The target was the translation elongation factor EFTu/EF1A C-terminal domain-containing protein from Paenibacillus.

Target sequence: MLLLTASISYENVPFNISVKMRPSIDFGNGFSYSGIITPADKIEMFIMNKWYTVDINMFTVDEEVFGSISEMVKKGCIFKMKAGNNVVGRGRIIDFLFIQ

Starting antibody Fv, numbered sequentially along each chain: VH: QVQLVQSGAEVKKPGSSVKVSCKASGYSFTMFSINWVRQAPGQGLEWMGRIGPRKGKTDYNGKFKGRVTITADKSTSTAYMELSSLRSEDTAVYYCARRNLDSGGLAYWGQGTLVTVSS VL: DIVMTQTPLSLPVTPGEPASISCRSSKSLLNIYGYVTLYWYLQKPGQSPQLLIYQVSDRASGVPDRFSGSGSGTDFTLKISRVEAEDVGVYYCAQKLRYTITFGGGTKVEIK

Computed backbone of the complex, before any changes:
Amino acid sequence: MLLLTASISYENVPFNISVKMRPSIDFGNGFSYSGIITPADKIEMFIMNKWYTVDINMFTVDEEVFGSISEMVKKGCIFKMKAGNNVVGRGRIIDFLFIQ
Amino acid sequence: QVQLVQSGAEVKKPGSSVKVSCKASGYSFTMFSINWVRQAPGQGLEWMGRIGPRKGKTDYNGKFKGRVTITADKSTSTAYMELSSLRSEDTAVYYCARRNLDSGGLAYWGQGTLVTVSS
Amino acid sequence: DIVMTQTPLSLPVTPGEPASISCRSSKSLLNIYGYVTLYWYLQKPGQSPQLLIYQVSDRASGVPDRFSGSGSGTDFTLKISRVEAEDVGVYYCAQKLRYTITFGGGTKVEIK
């Protein structure tokens, strides 16, 4: 299991985004990963083009998957957020922890 | 199009061993574990173990530890499950399965391999 | 060790009517990170199992919205709002702890 602390912003979307939405996370390796996003502050919606500190639980990243992405999962690295094939935002890794 | 294609049905005598293969295609074989799940006739699903092909790391259900050996061949993208000291209770359909990235659940299953253990 | 217990074992249903399947774990499935790895699978007659639900309530790709999952802690439910003939088979709940997967005993859904 991969836990991220990240700064994220939803962009290129017509509406504010519910905190319950689960975007795909793309580290730039051609794969998209599910993530459960929990904002640091108690909010119900992300406002477009505003930055938020969040925790992201990437529950599908096990030892095998992490071994393939570990070079891309570093402090300061940028990732895209996607809904289907559409990029709906971006983020920057603040910290991470891989738990077996 | 992820596919898991298993070897054919086998009939075995008690005390012998069986080795079932699972050939993977349509994805990077070393990125995902292969899980093995069996189902005795009229019974439920039972997880047997898994292998991570990158490092060959295995984890087994303690019920089978000592009798089951799971291996992988990266050059052929094939996983193997070998069950030794077969008993009549080992008569089952044996499945290989792989997780997907969206759910973490076993989204891709082989067709199953019937192993019959009879004297 | 975690034990997954399903009820009922057999569930005869009339087409068009709702169905409900219970799954109970011997320990809380909520981890310290606030999430639960609970799955539902369907095995139709003569087929390999297929994933229906993950994370308690999320439908897998291609699963109709008549299927819904709910629950928390130790008690989980799969509901079918209007059973169709194609929904017959054996339903399994499952949990994942690290690499270990534990299945429930199964619930056979049949048309009566």
């Amino acid at each position: 299991m991969l836990l991220l602390t990240a700064s994220i912003s939803y962009e290129n979307v017509p509406f504010n985004i519910s905190v319950k939405m689960r975007p795909s996370i793309d580290f730039g390796n051609g794969f998209s990963y599910s993530g459960i996003i929990t904002p640091a502050d108690k909010i119900e919606m992300f406002i477009m083009n505003k930055w938020y500190t969040v925790d992201i639980n990437m529950f599908t990243v096990d030892e095998e998957v992490f071994g393939s992405i570990s070079e891309m999962v570093k402090k300061g690295c940028i990732f895209k957020m996607k809904a289907g094939n559409n990029v709906v935002g971006r983020g920057r890794i603040i910290d991470f922890l891989f738990i077996q | 199009q992820v596919q898991l294609v298993q070897s054919g049905a086998e009939v075995k005598k008690p005390g012998s061993s069986v080795k079932v293969s699972c050939k993977a295609s349509g994805y990077s074989f070393t990125m995902f574990s292969i899980n093995w799940v069996r189902q005795a006739p009229g019974q439920g699903l039972e997880w047997m173990g898994r292998i991570g092909p990158r490092k060959g790391k295995t984890d087994y259900n303690g019920k089978f530890k000592g009798r089951v050996t799971i291996t992988a061949d990266k050059s052929t993208s094939t996983a193997y499950m070998e069950l030794s000291s077969l008993r009549s209770e080992d008569t089952a359909v044996y499945y290989c399965a792989r997780r997907n990235l969206d759910s973490g659940g076993l989204a891709y299953w082989g067709q199953g391999t019937l192993v019959t253990v009879s004297s | 060790d975690i034990v997954m217990t399903q009820t009922p074992l057999s569930l005869p249903v009339t087409p068009g009517e709702p169905a409900s399947i219970s799954c109970r774990s011997s320990k809380s499935l909520l981890n310290i990170y606030g999430y639960v790895t609970l799955y539902w699978y369907l095995q139709k007659p003569g087929q390999s199992p297929q994933l229906l639900i993950y994370q308690v309530s999320d439908r897998a790709s291609g699963v109709p919205d008549r299927f819904s999952g709910s629950g928390s802690g130790t008690d989980f439910t799969l509901k079918i709002s209007r059973v169709e003939a194609e929904d017959v088979g054996v339903y399994y709940c499952a949990q994942k702890l690290r690499y270990t997967i534990t299945f429930g005993g199964g619930t056979k859904v049949e048309i009566k």

All structures and effects on binding were computed, not measured, and reflect how a structure prediction model judged the interface.

The first variant combined VH p.Arg54Ile, p.Lys57Asp and p.Arg99Met. Arg54 had rested against target Ser68, Lys57 had paired with target Glu63, and Arg99 had bonded to target Asp62 and the Thr60 backbone. Predicted affinity was far lower, and no reliable binding pose emerged. Removing positive charge and adding a carboxylate probably suited this acidic surface poorly.

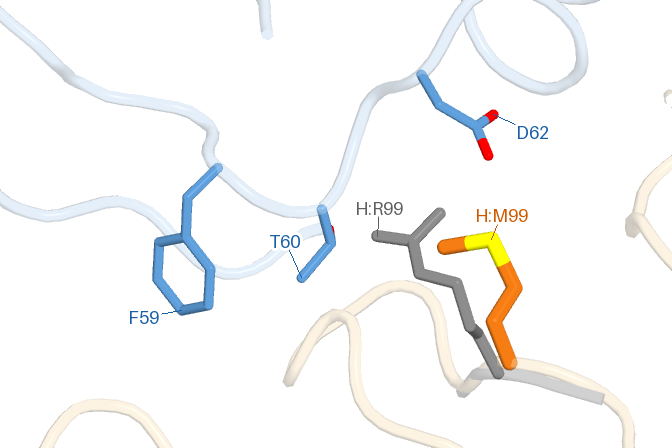
VH p.Arg99Met overlaid on the earlier pose by target Phe59, Thr60 and Asp62, with the old side chain gray, the new orange and the target blue. Each close-up shows one of several predicted models, with close polar atoms joined by dashes; the text follows the consensus of the predictions, so the two can differ.

VH p.Met31Phe alone replaced a methionine lying against target Phe31 and Tyr33. Predicted affinity was lower. The complex was too uncertain to assign contacts, but the rigid ring may have fitted these particular surroundings less easily than flexible methionine.

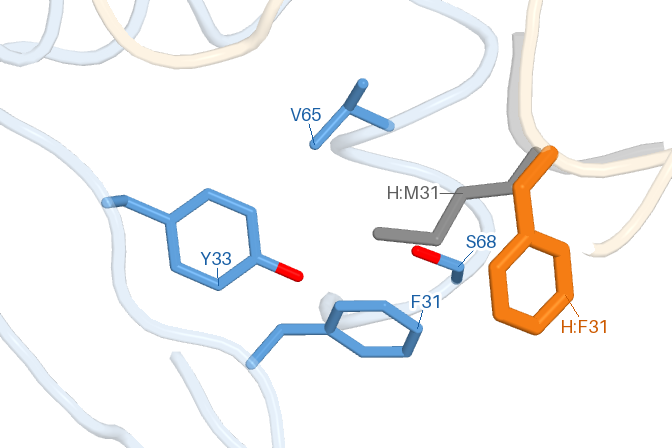
VH p.Met31Phe beside target Phe31, Tyr33, Val65 and Ser68.

Next came VH p.Phe32Trp and p.Leu101Phe with VL p.Gln55Met. Phe32 had grazed target Glu64 and Val65, Leu101 had nestled against target Phe31, Tyr33 and Val65, and Gln55 had met target Phe59. This variant had much lower predicted affinity and could not be placed reliably. The larger aromatics may have crowded the hydrophobic patch.

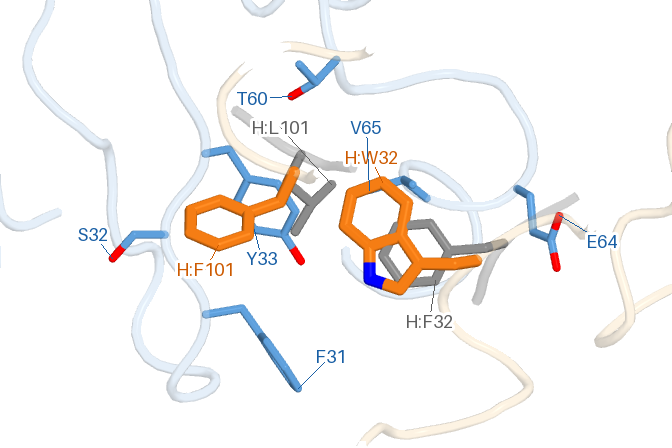
VH p.Leu101Phe and p.Phe32Trp near target Phe31, Tyr33 and Val65.

VH p.Phe32Ser, p.Asn100Val and p.Gly104Arg altered residues that had only brushed the target: Phe32 at Glu64 and Val65, Asn100 at Thr60, and Gly104 at Phe59 and Thr60. The predicted affinity came out far lower. No dependable pose was available to explain this, although losing a ring and a flexible glycine could have reshaped the loops.

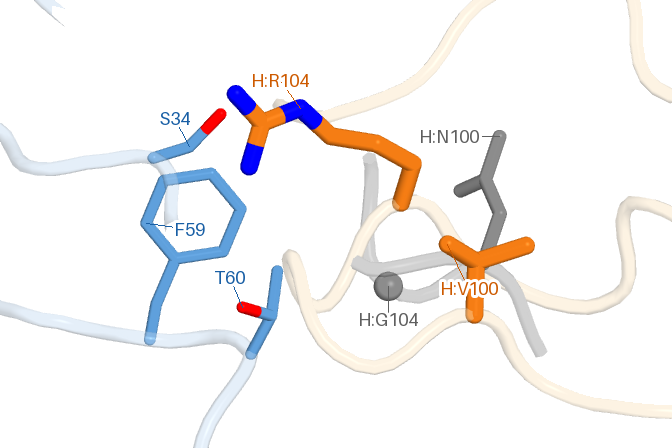
VH p.Gly104Arg and p.Asn100Val overlaid on the earlier pose by target Ser34, Phe59 and Thr60.

VH p.Arg99Lys and p.Asp102Glu replaced the arginine engaging target Thr60 and Asp62 and an aspartate whose backbone bonded to target Ser34. Predicted affinity was higher, and this became the working design. Both new residues preserved those polar bonds, while VH Phe32, Ser33 and Arg54 gained contacts with target Val65, Glu64 and Gly67, respectively. Changing side-chain shape while conserving charge may have let neighbouring loops settle closer.

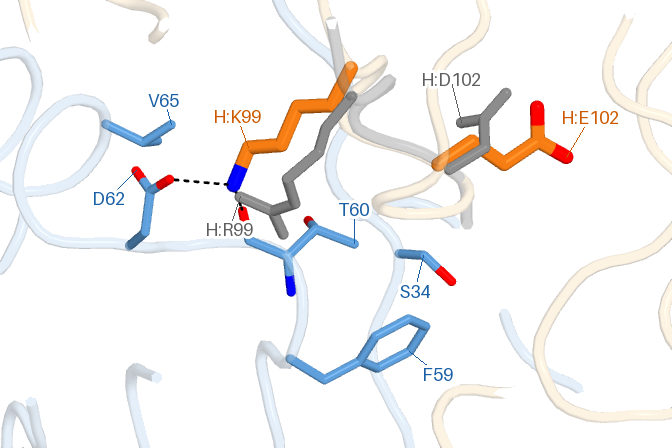
VH p.Arg99Lys and p.Asp102Glu with target Ser34, Thr60 and Asp62.

VH p.Phe32Tyr added a hydroxyl to the ring now resting on target Val65. Predicted affinity fell far below that of the working design, leaving the binding mode unresolved. The hydroxyl probably lacked room or a hydrogen-bond partner in this nonpolar setting.

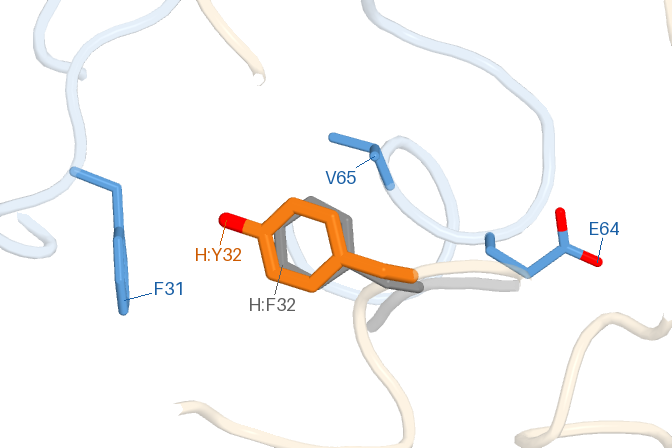
VH p.Phe32Tyr near target Phe31, Glu64 and Val65.

Another variant joined VH p.Thr30Ile and p.Arg54Lys to VL p.Tyr33Gly. Thr30 had skimmed target Glu64 and Ser68, Arg54 had contacted target Gly67, and Tyr33 had covered target Met1 and Ile99. The result was a much lower predicted affinity, with no trustworthy pose. Loss of the tyrosine's packing was a plausible cause, though it was not tested separately.

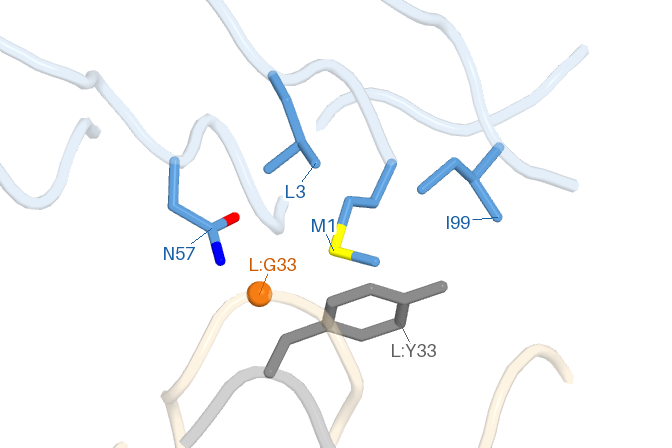
VL p.Tyr33Gly beside target Met1, Leu3, Asn57 and Ile99.

VH p.Ser28Pro, p.Met31Phe and p.Ser33Ala were tested together. Ser28 had lacked a steady contact, Met31 had touched target Phe31, Tyr33, Val65 and Ser68, and Ser33 had hydrogen-bonded to target Glu64. With predicted affinity higher, all three were retained. Pro28 and the new phenylalanine both met target Phe31, the latter also reaching Ser68, while Ala33 gave up the hydrogen bond. VH Leu101 gained a backbone bond to target Ser34, although VH Lys55 and VL Arg98 lost polar contacts. Since p.Met31Phe alone had been unfavourable, its effect apparently depended on context, or its companions outweighed it.

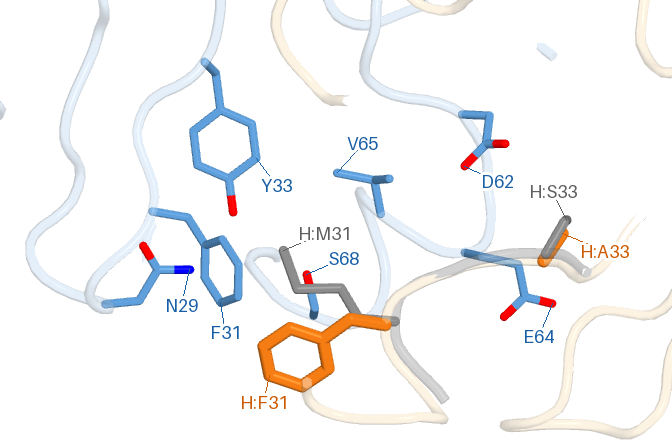
VH p.Met31Phe and p.Ser33Ala with target Phe31, Tyr33, Glu64 and Ser68.

VH p.Phe31Asp, p.Glu102His and p.Ser103Asp changed the ring on target Phe31 and Ser68, the glutamate bonded to target Ser34, and a serine grazing target Phe59 and Thr60. Predicted affinity was far lower. His102 kept the backbone bond and Asp103 stayed peripheral. Asp31 contacted target Val65 and Ser68, but neither it nor VH Phe32 now covered target Phe31, and VH Leu101 lost its backbone pairing with target Ser34. Charge beside the aromatic patch was likely costly.

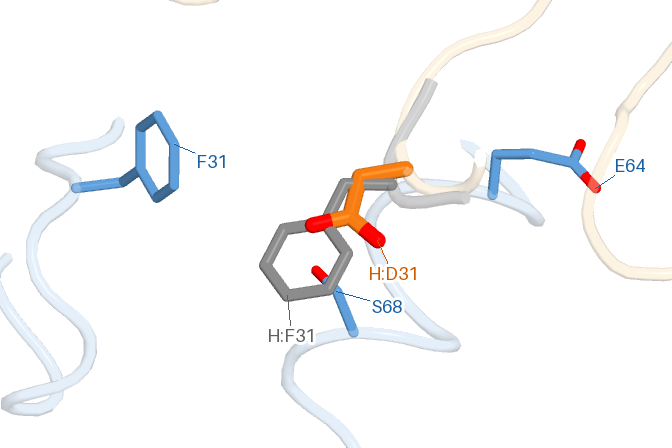
VH p.Phe31Asp near target Phe31, Glu64 and Ser68.

The following variant carried VH p.Arg54Leu, p.Lys99Leu and p.Leu101Gln. Arg54 had touched target Gly67, Lys99 had bonded to target Thr60 and Asp62, and Leu101 had occupied the hydrophobic patch. Its predicted affinity was lower. Leu54 made no lasting contact, Leu99 lost both polar bonds, and Gln101 retained target Phe31 and Tyr33 but lost Val65 and Ser34. A new hydrogen bond from VH Glu102 to target Ser24 apparently did not compensate.

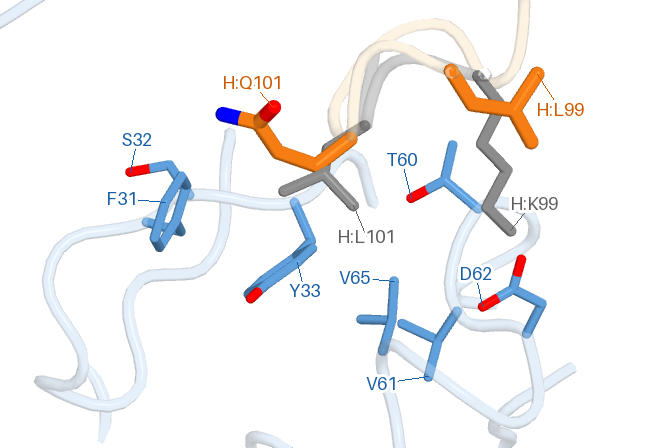
VH p.Leu101Gln and p.Lys99Leu with target Phe31, Tyr33, Thr60, Asp62 and Val65.

VL p.Tyr99Lys replaced a tyrosine that had leaned on target Asp62 and hydrogen-bonded to Glu63. This single mutation gave higher predicted affinity and entered the working design. The lysine only brushed target Gln100, but VH Pro53 and Arg54 gained contacts with target Glu64, and VH Lys57 with Glu63, while VL Tyr35 left target Met1. Added positive charge near the acidic stretch, or a small repositioning, may have been responsible.

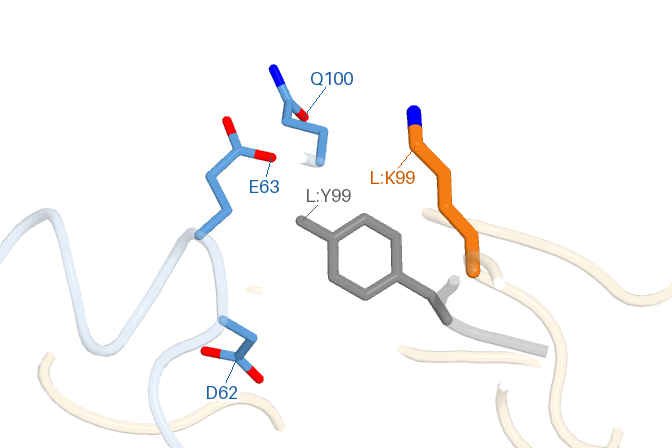
VL p.Tyr99Lys beside target Asp62, Glu63 and Gln100.

VH p.Asn100Tyr and VL p.Asn31Trp exchanged asparagines in glancing contact with target Thr60 and Met1, respectively. Predicted affinity was much lower. The model found no convincing arrangement, perhaps because one or both sites lacked space for a large ring.

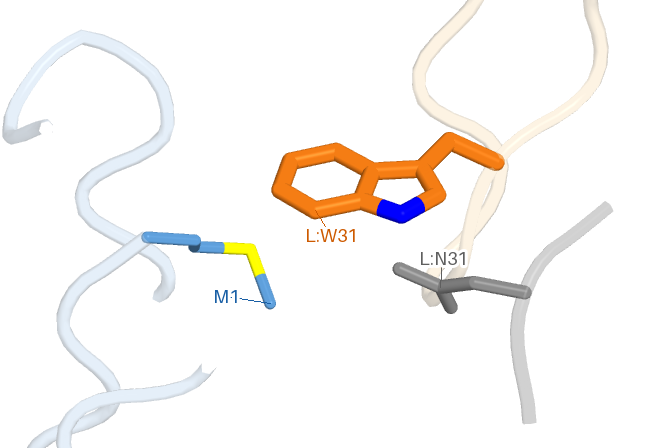
VL p.Asn31Trp near target Met1.

VH p.Lys99His was combined with VL p.Thr37Pro and p.Ile101Trp. The lysine had bonded to the target Thr60 backbone and Asp62, whereas neither VL residue had consistently reached the target. Predicted affinity proved higher, and the set was carried forward. His99 kept the Thr60 bond, and VH Arg50 took over the salt bridge to Asp62. The new VL residues still made no steady contact, but VL Tyr33 gained a backbone bond to target Asn57, and VL Tyr35 replaced VL Gln55 on target Phe59. An indirect effect on loop positioning was plausible.

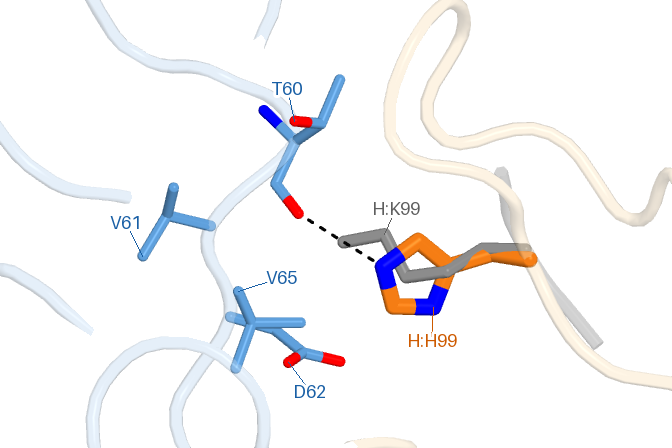
VH p.Lys99His with target Thr60, Val61, Asp62 and Val65.

VH p.Phe32Leu and p.Leu101Gln changed residues that had shared target Phe31 and Val65, with Leu101 also engaging target Tyr33, Ser34 and Thr60. The pair left predicted affinity far lower and the pose uncertain. Together they probably stripped too much nonpolar surface from this patch.

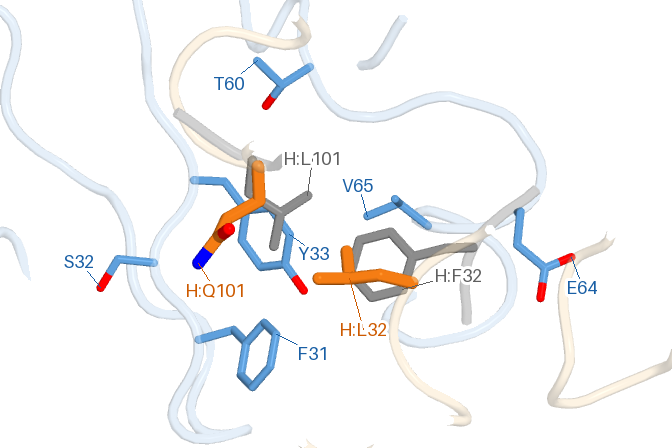
VH p.Leu101Gln and p.Phe32Leu near target Phe31, Tyr33 and Val65.

VH p.Lys57Arg and p.Asn100Ser came with VL p.Asn31Lys. Lys57 had formed a salt bridge with target Glu63, and the asparagines had skimmed target Thr60 and Met1. Predicted affinity was higher, so these mutations were kept. Arg57 maintained the bridge, Ser100 remained marginal, and Lys31 had no stable contact. Nearby, VL Ile32 engaged target Met1 and Asn57, and VL Tyr33 shifted its packing from target Ile99 to Asn57, while VH Arg50 released target Asp62. Closer seating of the VL loop may have helped, but no single mutation could be credited.

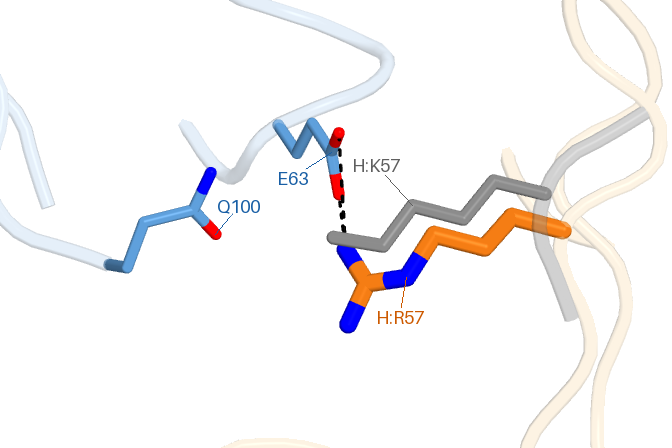
VH p.Lys57Arg beside target Glu63 and Gln100.

This working design was the best overall, with far higher predicted affinity than the start.

Final sequence: VH: QVQLVQSGAEVKKPGSSVKVSCKASGYPFTFFAINWVRQAPGQGLEWMGRIGPRKGRTDYNGKFKGRVTITADKSTSTAYMELSSLRSEDTAVYYCARHSLESGGLAYWGQGTLVTVSS VL: DIVMTQTPLSLPVTPGEPASISCRSSKSLLKIYGYVPLYWYLQKPGQSPQLLIYQVSDRASGVPDRFSGSGSGTDFTLKISRVEAEDVGVYYCAQKLRKTWTFGGGTKVEIK

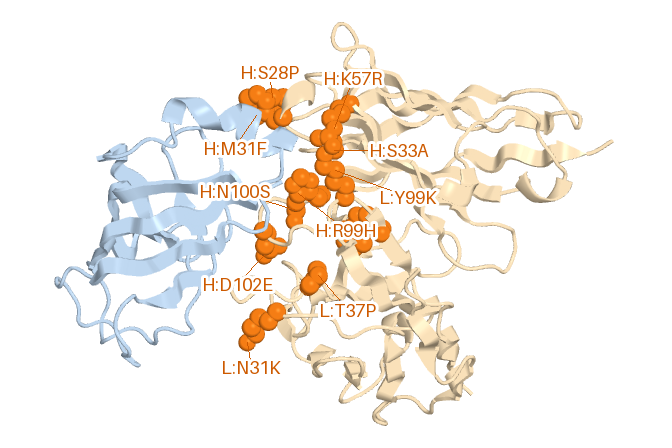
The final complex, with the target pale blue, the binder pale orange and side chains differing from the start as orange spheres.

Overall, the predictions favoured nonpolar coverage of target Phe31, Tyr33 and Val65 by VH Pro28, Phe31, Phe32 and Leu101. Target Glu63 and Glu64 suited positive partners, supplied in the final model by VH Arg50, VH Arg57 and VL Lys99. At VH position 99, a hydrogen-bond donor to the target Thr60 backbone appeared more important than a salt bridge, while VH positions 101 and 102 held target Ser34 through their backbones. On VL, hydrophobic Ile32 and aromatic Tyr33 covered the target's Met1 and Asn57, Tyr35 and Tyr54 met its Phe59, and Asp58 paired with its Arg22.

The clearest mutation to avoid was VH p.Phe32Tyr, and every other replacement there also accompanied lower predicted affinity. With less certainty, because the mutations came in groups, the predictions disfavoured acidic residues at VH 31 or 57, nonpolar residues at VH 99, replacement of VH Arg54 or Leu101, removal of the VL Tyr33 ring, and bulky aromatics at VH 100 or VL 31.